The chemical problem at this site is how to cover hydrophobic side chains that sit among charged ones. The target, an anti-sigma factor antagonist from Fusobacteriota, presents a helix, a strand and nearby loops where isoleucine and alanine lie beside glutamate, aspartate and lysine. A binder that displaces water here must compensate the polar groups it buries.

The target sequence is: MLEKEIVNNRVIVSIDMDFTIQEARELKREMKIWEAEDIINVVLDMSRVKYIDSSAIGVLVTLLKYTKKQNGSLKLYSVGDDVMRILKLVNLVSFFDITDKLE

The starting antibody Fv is: VH: QVQLVQSGAEVRKPGASVKVSCKASGDNVRKSGISWVRQAPGQGLEWMGSIYFKNSYTAYAQKFQGRVTITADESTSTAYMELSSLRSEDTAIYYCARLNYYGYSLDSWGKGTLVTVSS VL: DIQMTQSPSTLSASIGDRVTITCRASEGISKYLAWYQQKPGKAPKLLIYKASTLQSGAPSRFSGSGSGTDFTLTISSLQPDDFATYYCQQGRTLALTFGGGTKLEIK

Backbone model:
Amino acid sequence: MLEKEIVNNRVIVSIDMDFTIQEARELKREMKIWEAEDIINVVLDMSRVKYIDSSAIGVLVTLLKYTKKQNGSLKLYSVGDDVMRILKLVNLVSFFDITDKLE
Amino acid sequence: QVQLVQSGAEVRKPGASVKVSCKASGDNVRKSGISWVRQAPGQGLEWMGSIYFKNSYTAYAQKFQGRVTITADESTSTAYMELSSLRSEDTAIYYCARLNYYGYSLDSWGKGTLVTVSS
Amino acid sequence: DIQMTQSPSTLSASIGDRVTITCRASEGISKYLAWYQQKPGKAPKLLIYKASTLQSGAPSRFSGSGSGTDFTLTISSLQPDDFATYYCQQGRTLALTFGGGTKLEIK
Repeated sequence: MLEKEIVNNRVIVSIDMDFTIQEARELKREMKIWEAEDIINVVLDMSRVKYIDSSAIGVLVTLLKYTKKQNGSLKLYSVGDDVMRILKLVNLVSFFDITDKLE
Repeated sequence: QVQLVQSGAEVRKPGASVKVSCKASGDNVRKSGISWVRQAPGQGLEWMGSIYFKNSYTAYAQKFQGRVTITADESTSTAYMELSSLRSEDTAIYYCARLNYYGYSLDSWGKGTLVTVSS
Repeated sequence: DIQMTQSPSTLSASIGDRVTITCRASEGISKYLAWYQQKPGKAPKLLIYKASTLQSGAPSRFSGSGSGTDFTLTISSLQPDDFATYYCQQGRTLALTFGGGTKLEIK
């Protein structure tokens, strides 16, 4: 389940526990709205995420492409060790701005 | 500010279709989403669906899926709602309203279009 | 769909009273709740969004509170102009639902 908040001209999306096909679908729908609203700066709060699957990885790549194409930003906030390990296994860590601080 | 001007009242027979228009004007109208909400006589408010002008992204209430078509013309800033296979229960006032991103609140409303379905 | 339950369905109160209307969501909606006022023959008017943020132009005697599933609209001192039906609406996702409404009658 996704929660969202707009702070300083960016959207902060919090993902609760599981980042799988349902969350990926919800995020894809949200990106359509972001495109219509000219929202180009996105933070994913992953502090509660314990599980991530191929659907989630796919939407992360799609979101990265969206924000780069729009000359905006994507930050992955507070990525846990299990999720980090998966991102390393698929060689995607270097493509994401991963941080433990939001400014 | 955004103003929403809706088309006039309609009378239809059961089984027919109706198409209601909603013209938006004002600041940043092209970045707006438009929602359609109906209200049957003496009843509450019922969301039917929403559309965004910029990319025509559209969402429908499950109850109306298959019967409602929501479209938009960005060049004229006009949204349309078409409801097919009309029944007497579809007699209602149909409102358009501007959709705000945060919490999807409806911060400007048209005056409504009465659609009467009678035999 | 997220069900919204409003109570009471009808409320009678006197001018000057503090009035409270409640709204409960069938699942958590965070702060994605709006309140509307509708007078007979008129379109609804947004009063409060984000559960507690007063819409520009709405009277300061209106306030909203709550998060999660339980929400409250408060009128601190009821005025004659407040005779209307009030609706809550959730927008957790772009699948909006409204409460059944509260008709506020002035004694």

All structures and outcomes here are computed, with binding changes reflecting how a prediction rates each variant's interface. Binder residues carry HC or LC for the heavy or light chain, and unprefixed residues are the target's. Numbering is sequential along each chain. Each variant is built on and compared with the incumbent, the best design so far.

With HC Y52R present, the binder's hold is predicted to loosen greatly. HC Tyr52, in CDR-H2, lies against Ile33, Ala36 and Glu37 on the helix, whereas the arginine variant has no reliable placement. Despite the nearby acid, a flexible cation seems a poor replacement for a flat ring over this patch.

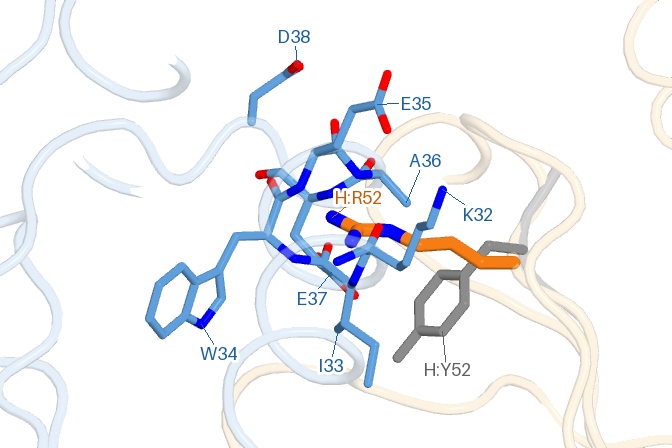
HC Y52R is overlaid on the earlier pose near Ile33, Ala36 and Glu37, with the old side chain gray, the new one orange and target residues blue. Each close-up shows one of several predicted models, with close polar atoms joined by dashes; some don't hold up in repeat predictions, and the text doesn't count them.

My summary of the prediction for HC N55S is much worse. HC Asn55, in the same loop, hydrogen-bonds to Glu35 and the Lys32 backbone while resting on Ala36. With serine, no convincing complex emerges, perhaps because the shorter side chain cannot span those partners.

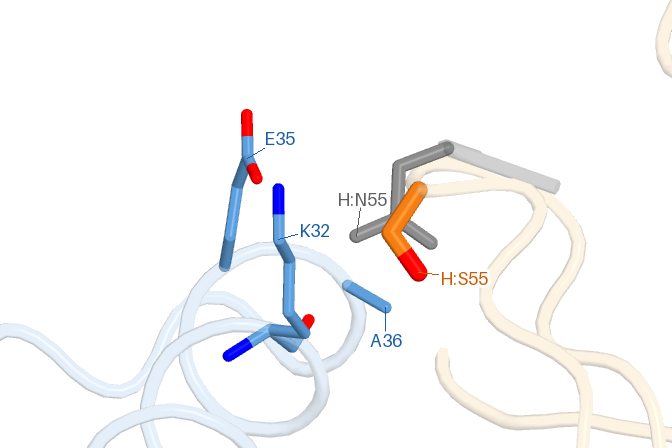
HC N55S is overlaid on the earlier pose beside Lys32, Glu35 and Ala36.

LC Y32R likely makes a looser binder than the incumbent, by this prediction. Arginine keeps the hydrogen bond that this CDR-L1 tyrosine makes to the Lys4 backbone, but brings its positive charge up against that lysine. The salt bridge from LC Arg92 to Glu26 also disappears, so repulsion and the lost pair may both contribute.

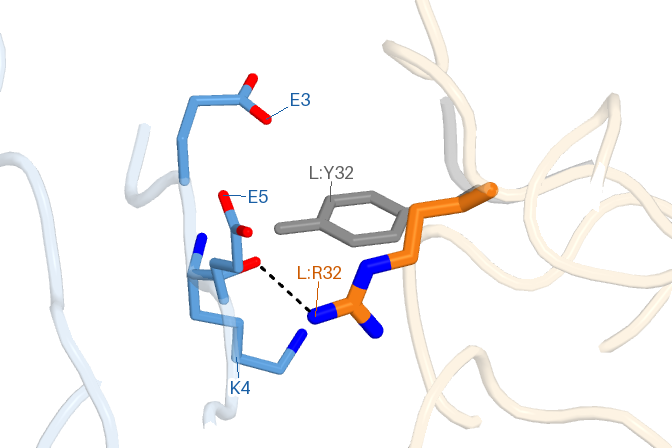
LC Y32R is shown with Glu3, Lys4 and Glu5.

Once HC Y57G is in place, the modelled hold weakens sharply. HC Tyr57 of CDR-H2 covers Lys32 and Ile33, and without it the binder's position is uncertain. Glycine removes the packing surface and may also make the loop too mobile.

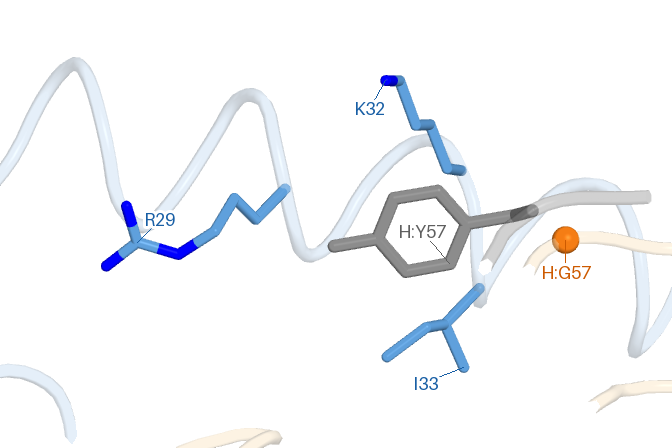
HC Y57G is shown with Arg29, Lys32 and Ile33.

In a word, the prediction for HC Y101A, HC Y104W and LC L94I together is worse. In CDR-H3, HC Tyr101 contacts Lys4, Ile6, Ile33, Trp34, Glu37 and Ile39 and hydrogen-bonds to Glu30 and Trp34; alanine retains only the Glu37 contact. Tryptophan preserves the packing of HC Tyr104 on Ile33 but loses its hydrogen bonds to Lys4 and Glu30. LC 94 grazes Ile33 either way. The CDR-H3 losses probably outweigh a new hydrogen bond from HC Tyr52 to Glu37.

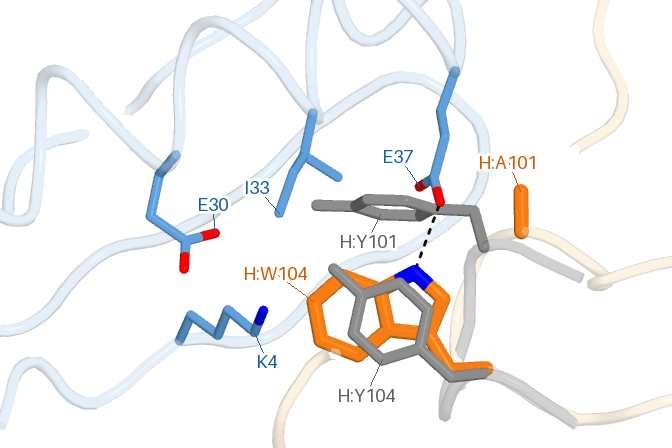
HC Y101A and HC Y104W appear near Lys4, Glu30, Ile33 and Glu37, with the old binder overlaid on the new pose.

Combining HC K54R, HC Y101F and HC Y104Q is expected to give a far looser binder. In the incumbent, HC Lys54 pairs with Asp38, touches Ala36 and hydrogen-bonds to the Glu35 backbone. The variant alters that residue while removing the hydroxyls of both substituted tyrosines. It cannot be placed reliably, and I cannot apportion the blame.

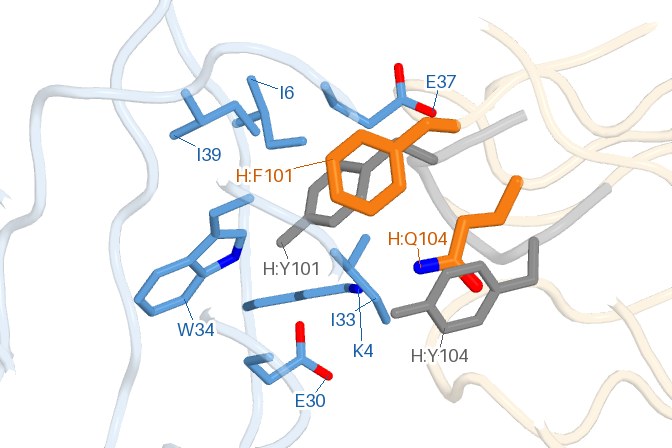
HC Y101F and HC Y104Q are shown with Lys4, Glu30, Ile33 and Trp34.

Given HC Y101T, HC Y104T and LC A95P, the predicted grip slackens severely. No dependable pose remains. Threonines presumably lack the tyrosines' reach toward Glu30 and Ile33, and although LC Ala95 has no persistent contact, proline could distort CDR-L3.

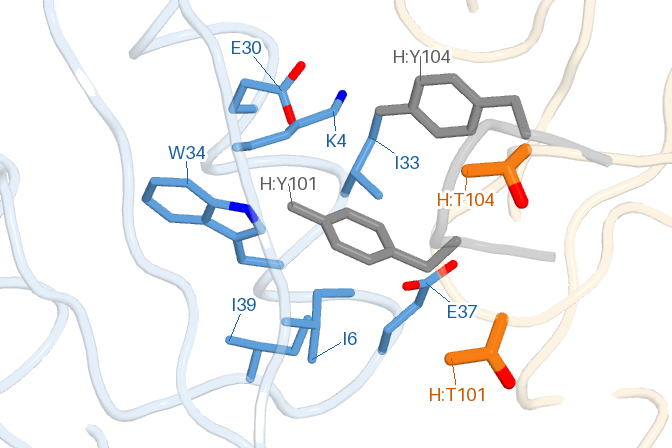
HC Y101T and HC Y104T are shown with Lys4, Ile6, Glu30 and Ile33.

For HC Y52F, HC L99Y and HC Y104R, the computed verdict is neutral, and the starting design stays the incumbent. Phenylalanine still covers Ile33 and Ala36, though not Glu37, suggesting that the ring matters most at HC 52. HC 99 loses a marginal touch on Glu37. HC Arg104 trades the tyrosine's contacts for a salt bridge to Glu30 and an uncomfortable proximity to Lys4, while HC Tyr101 shifts some packing from Lys4 to Glu30. Gains and losses may cancel.

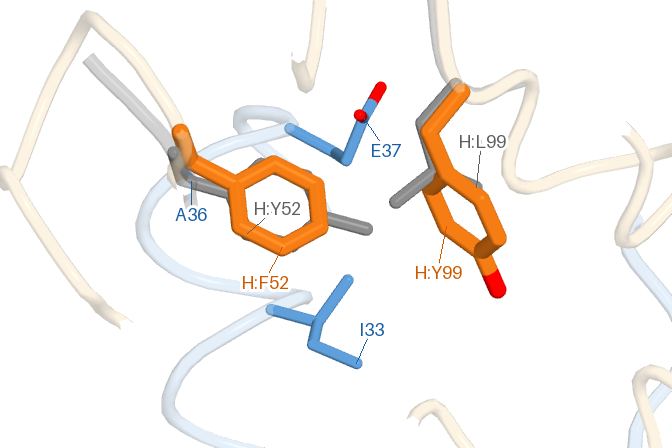
HC Y52F and HC L99Y are shown with Ile33, Ala36 and Glu37.

HC Y101R is predicted to make a tighter binder, and it becomes the incumbent. Arginine gives up the tyrosine's contacts with Lys4, Glu30, Ile33 and Trp34 but still lies against Ile6, Glu37 and Ile39. It adds a salt bridge to Glu37 and hydrogen bonds to the Asn8 and Glu37 backbones. My reading is that its aliphatic stem serves the isoleucines while its guanidinium satisfies the surrounding oxygens.

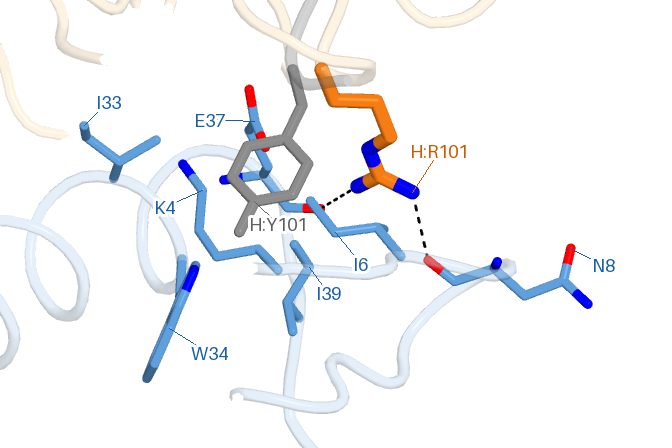
HC Y101R is shown with Ile6, Asn8, Glu37 and Ile39.

With HC Y102F, LC G28S and LC R92Y present, the computed hold loosens. Tyrosine at LC 92 keeps the arginine's contact with Met1 and its bond to the Leu2 backbone, but forfeits the Glu26 salt bridge. HC 102 goes from packing against Ile6 to brushing it, and LC 28 remains at the margin of Met1. The lost charge pair is a plausible cause, though it is not isolated.

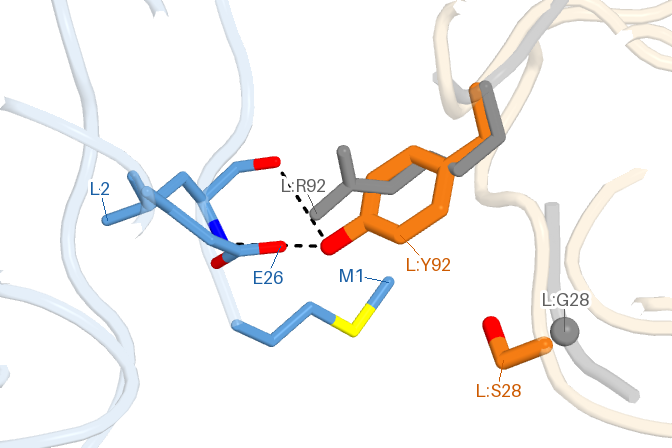
LC R92Y and LC G28S are shown with Met1, Leu2 and Glu26.

I would sum up HC F53I, HC K54R and HC R101T as worse in the prediction. HC 53 makes no lasting contact in either form, and HC Arg54 preserves the lysine's interactions with Ala36 and Asp38. Suspicion therefore falls on HC Thr101, which touches Glu37 but lacks the arginine's salt bridge, backbone bonds and isoleucine packing.

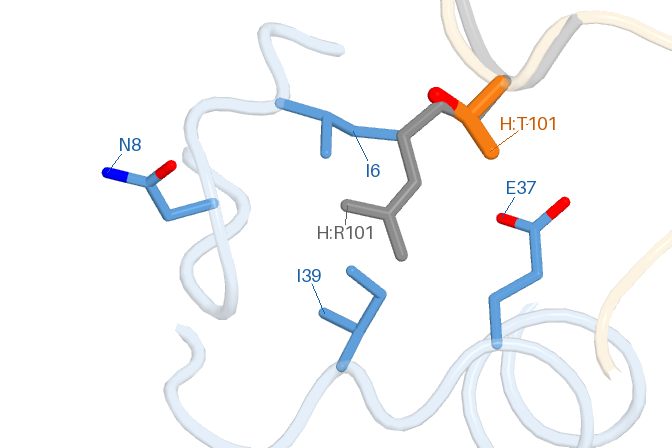
HC R101T is shown with Ile6, Asn8, Glu37 and Ile39.

HC K54A, HC Y104P and LC G28S together yield a far looser binder as modelled. Alanine cannot pair with Asp38, and proline cannot reproduce the tyrosine's bonds to Lys4 and Glu30. These seem likelier causes than the peripheral LC change, but there is no trustworthy pose to check.

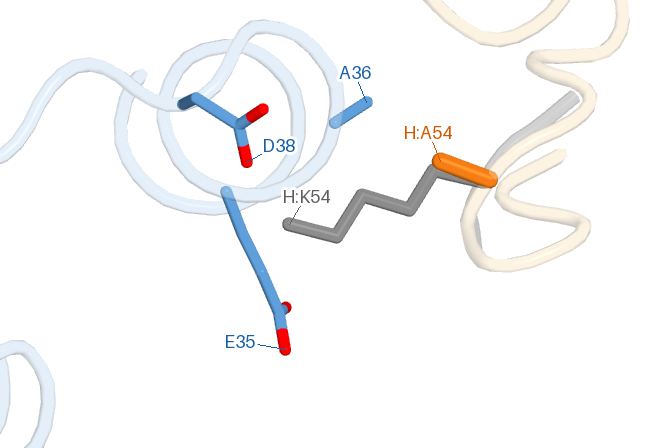
HC K54A is shown with Glu35, Ala36 and Asp38.

With LC T93I alone, the hold is predicted to stay about the same, and the incumbent is retained. Neither side chain at this CDR-L3 position engages the target consistently. A salt bridge from LC Lys50 to Glu5 and the packing of LC Leu94 on Ile33 drop out without evident cost.

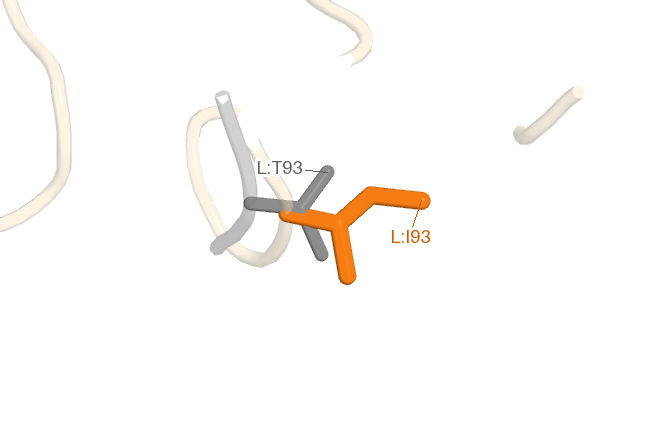
LC T93I is shown with no target residue near enough to draw.

The computed verdict on HC Y57D, HC R101K and LC Y32I is much worse. The binder finds no credible position. Aspartate puts a charge where a ring covered Lys32 and Ile33, lysine has less hydrogen-bonding capacity than arginine, and isoleucine has no polar group for the Lys4 backbone. Any of these could contribute.

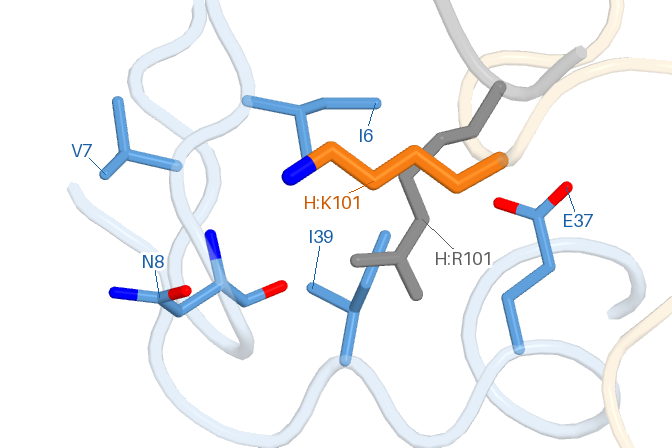
HC R101K is overlaid on the earlier pose near Ile6, Asn8, Glu37 and Ile39.

HC Y102D, LC T93I and LC A95L make a tighter binder in the prediction, and all are carried forward. HC Asp102 exchanges the tyrosine's packing on Ile6 for glancing contact with Ile6 and Lys4. LC Ile93 now grazes Glu26, LC 95 still has no regular partner, and the bridge from LC Lys50 to Glu5 is lost. These contacts do not explain the gain. Attraction between the aspartate and Lys4 is possible, but untested alone.

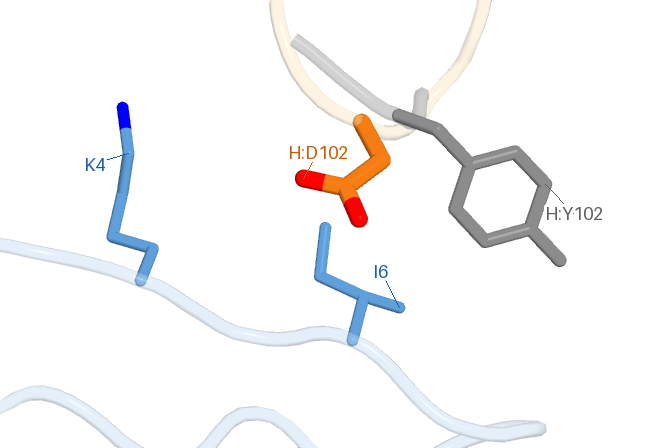
HC Y102D is shown with Lys4 and Ile6.

With HC R30H, HC R101T and LC R92K in place, the predicted hold loosens greatly. HC 30, in CDR-H1, merely shifts a faint contact from Ala36 to Asp38. HC Thr101 only skims Ile6 and Glu37, and LC Lys92 keeps Met1 but loses Leu2 and Glu26. Dismantling the polar networks at HC 101 and LC 92 together probably accounts for the fall.

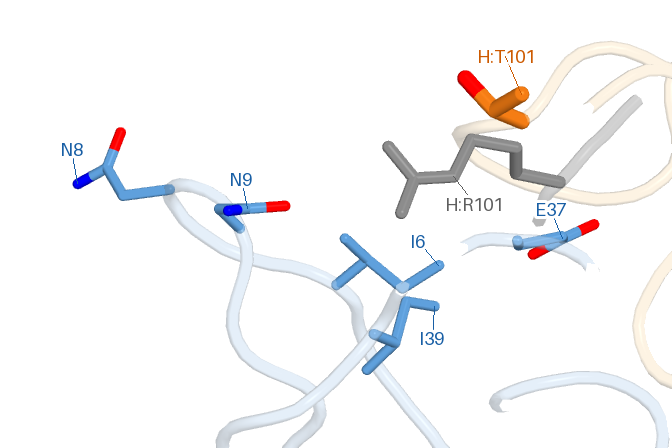
HC R101T is shown with Ile6, Asn8, Asn9, Glu37 and Ile39.

The best design overall carries HC Y101R, HC Y102D, LC T93I and LC A95L. It is predicted to bind far better than the start, with moderate confidence in the modelled interface.

Its sequence is: VH: QVQLVQSGAEVRKPGASVKVSCKASGDNVRKSGISWVRQAPGQGLEWMGSIYFKNSYTAYAQKFQGRVTITADESTSTAYMELSSLRSEDTAIYYCARLNRDGYSLDSWGKGTLVTVSS VL: DIQMTQSPSTLSASIGDRVTITCRASEGISKYLAWYQQKPGKAPKLLIYKASTLQSGAPSRFSGSGSGTDFTLTISSLQPDDFATYYCQQGRILLLTFGGGTKLEIK

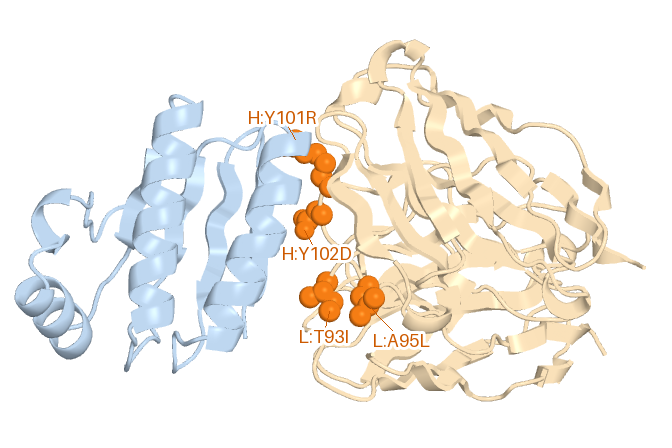
The final complex shows the target in pale blue and the binder in pale orange, with side chains that differ from the start as orange spheres.

The predictions favor a binder that covers the helix around Ile33 with rings and meets the surrounding acids with long cations. The clearest preference is arginine at HC 101, reaching past Ile6 and Ile39 to Glu37 and the nearby backbone. They also favor an aromatic at HC 52, asparagine at HC 55, and tyrosine at HC 57 and LC 32. Combined substitutions give less direct support for arginine at LC 92 facing Glu26, a cation at HC 54 facing Asp38, and a partner for Glu30, such as tyrosine, at HC 104. HC Asp102, LC Ile93 and LC Leu95 are favored only as a set. What to avoid is shortening the main contact residues, or placing arginine on the helix patch at HC 52 or against Lys4 at LC 32.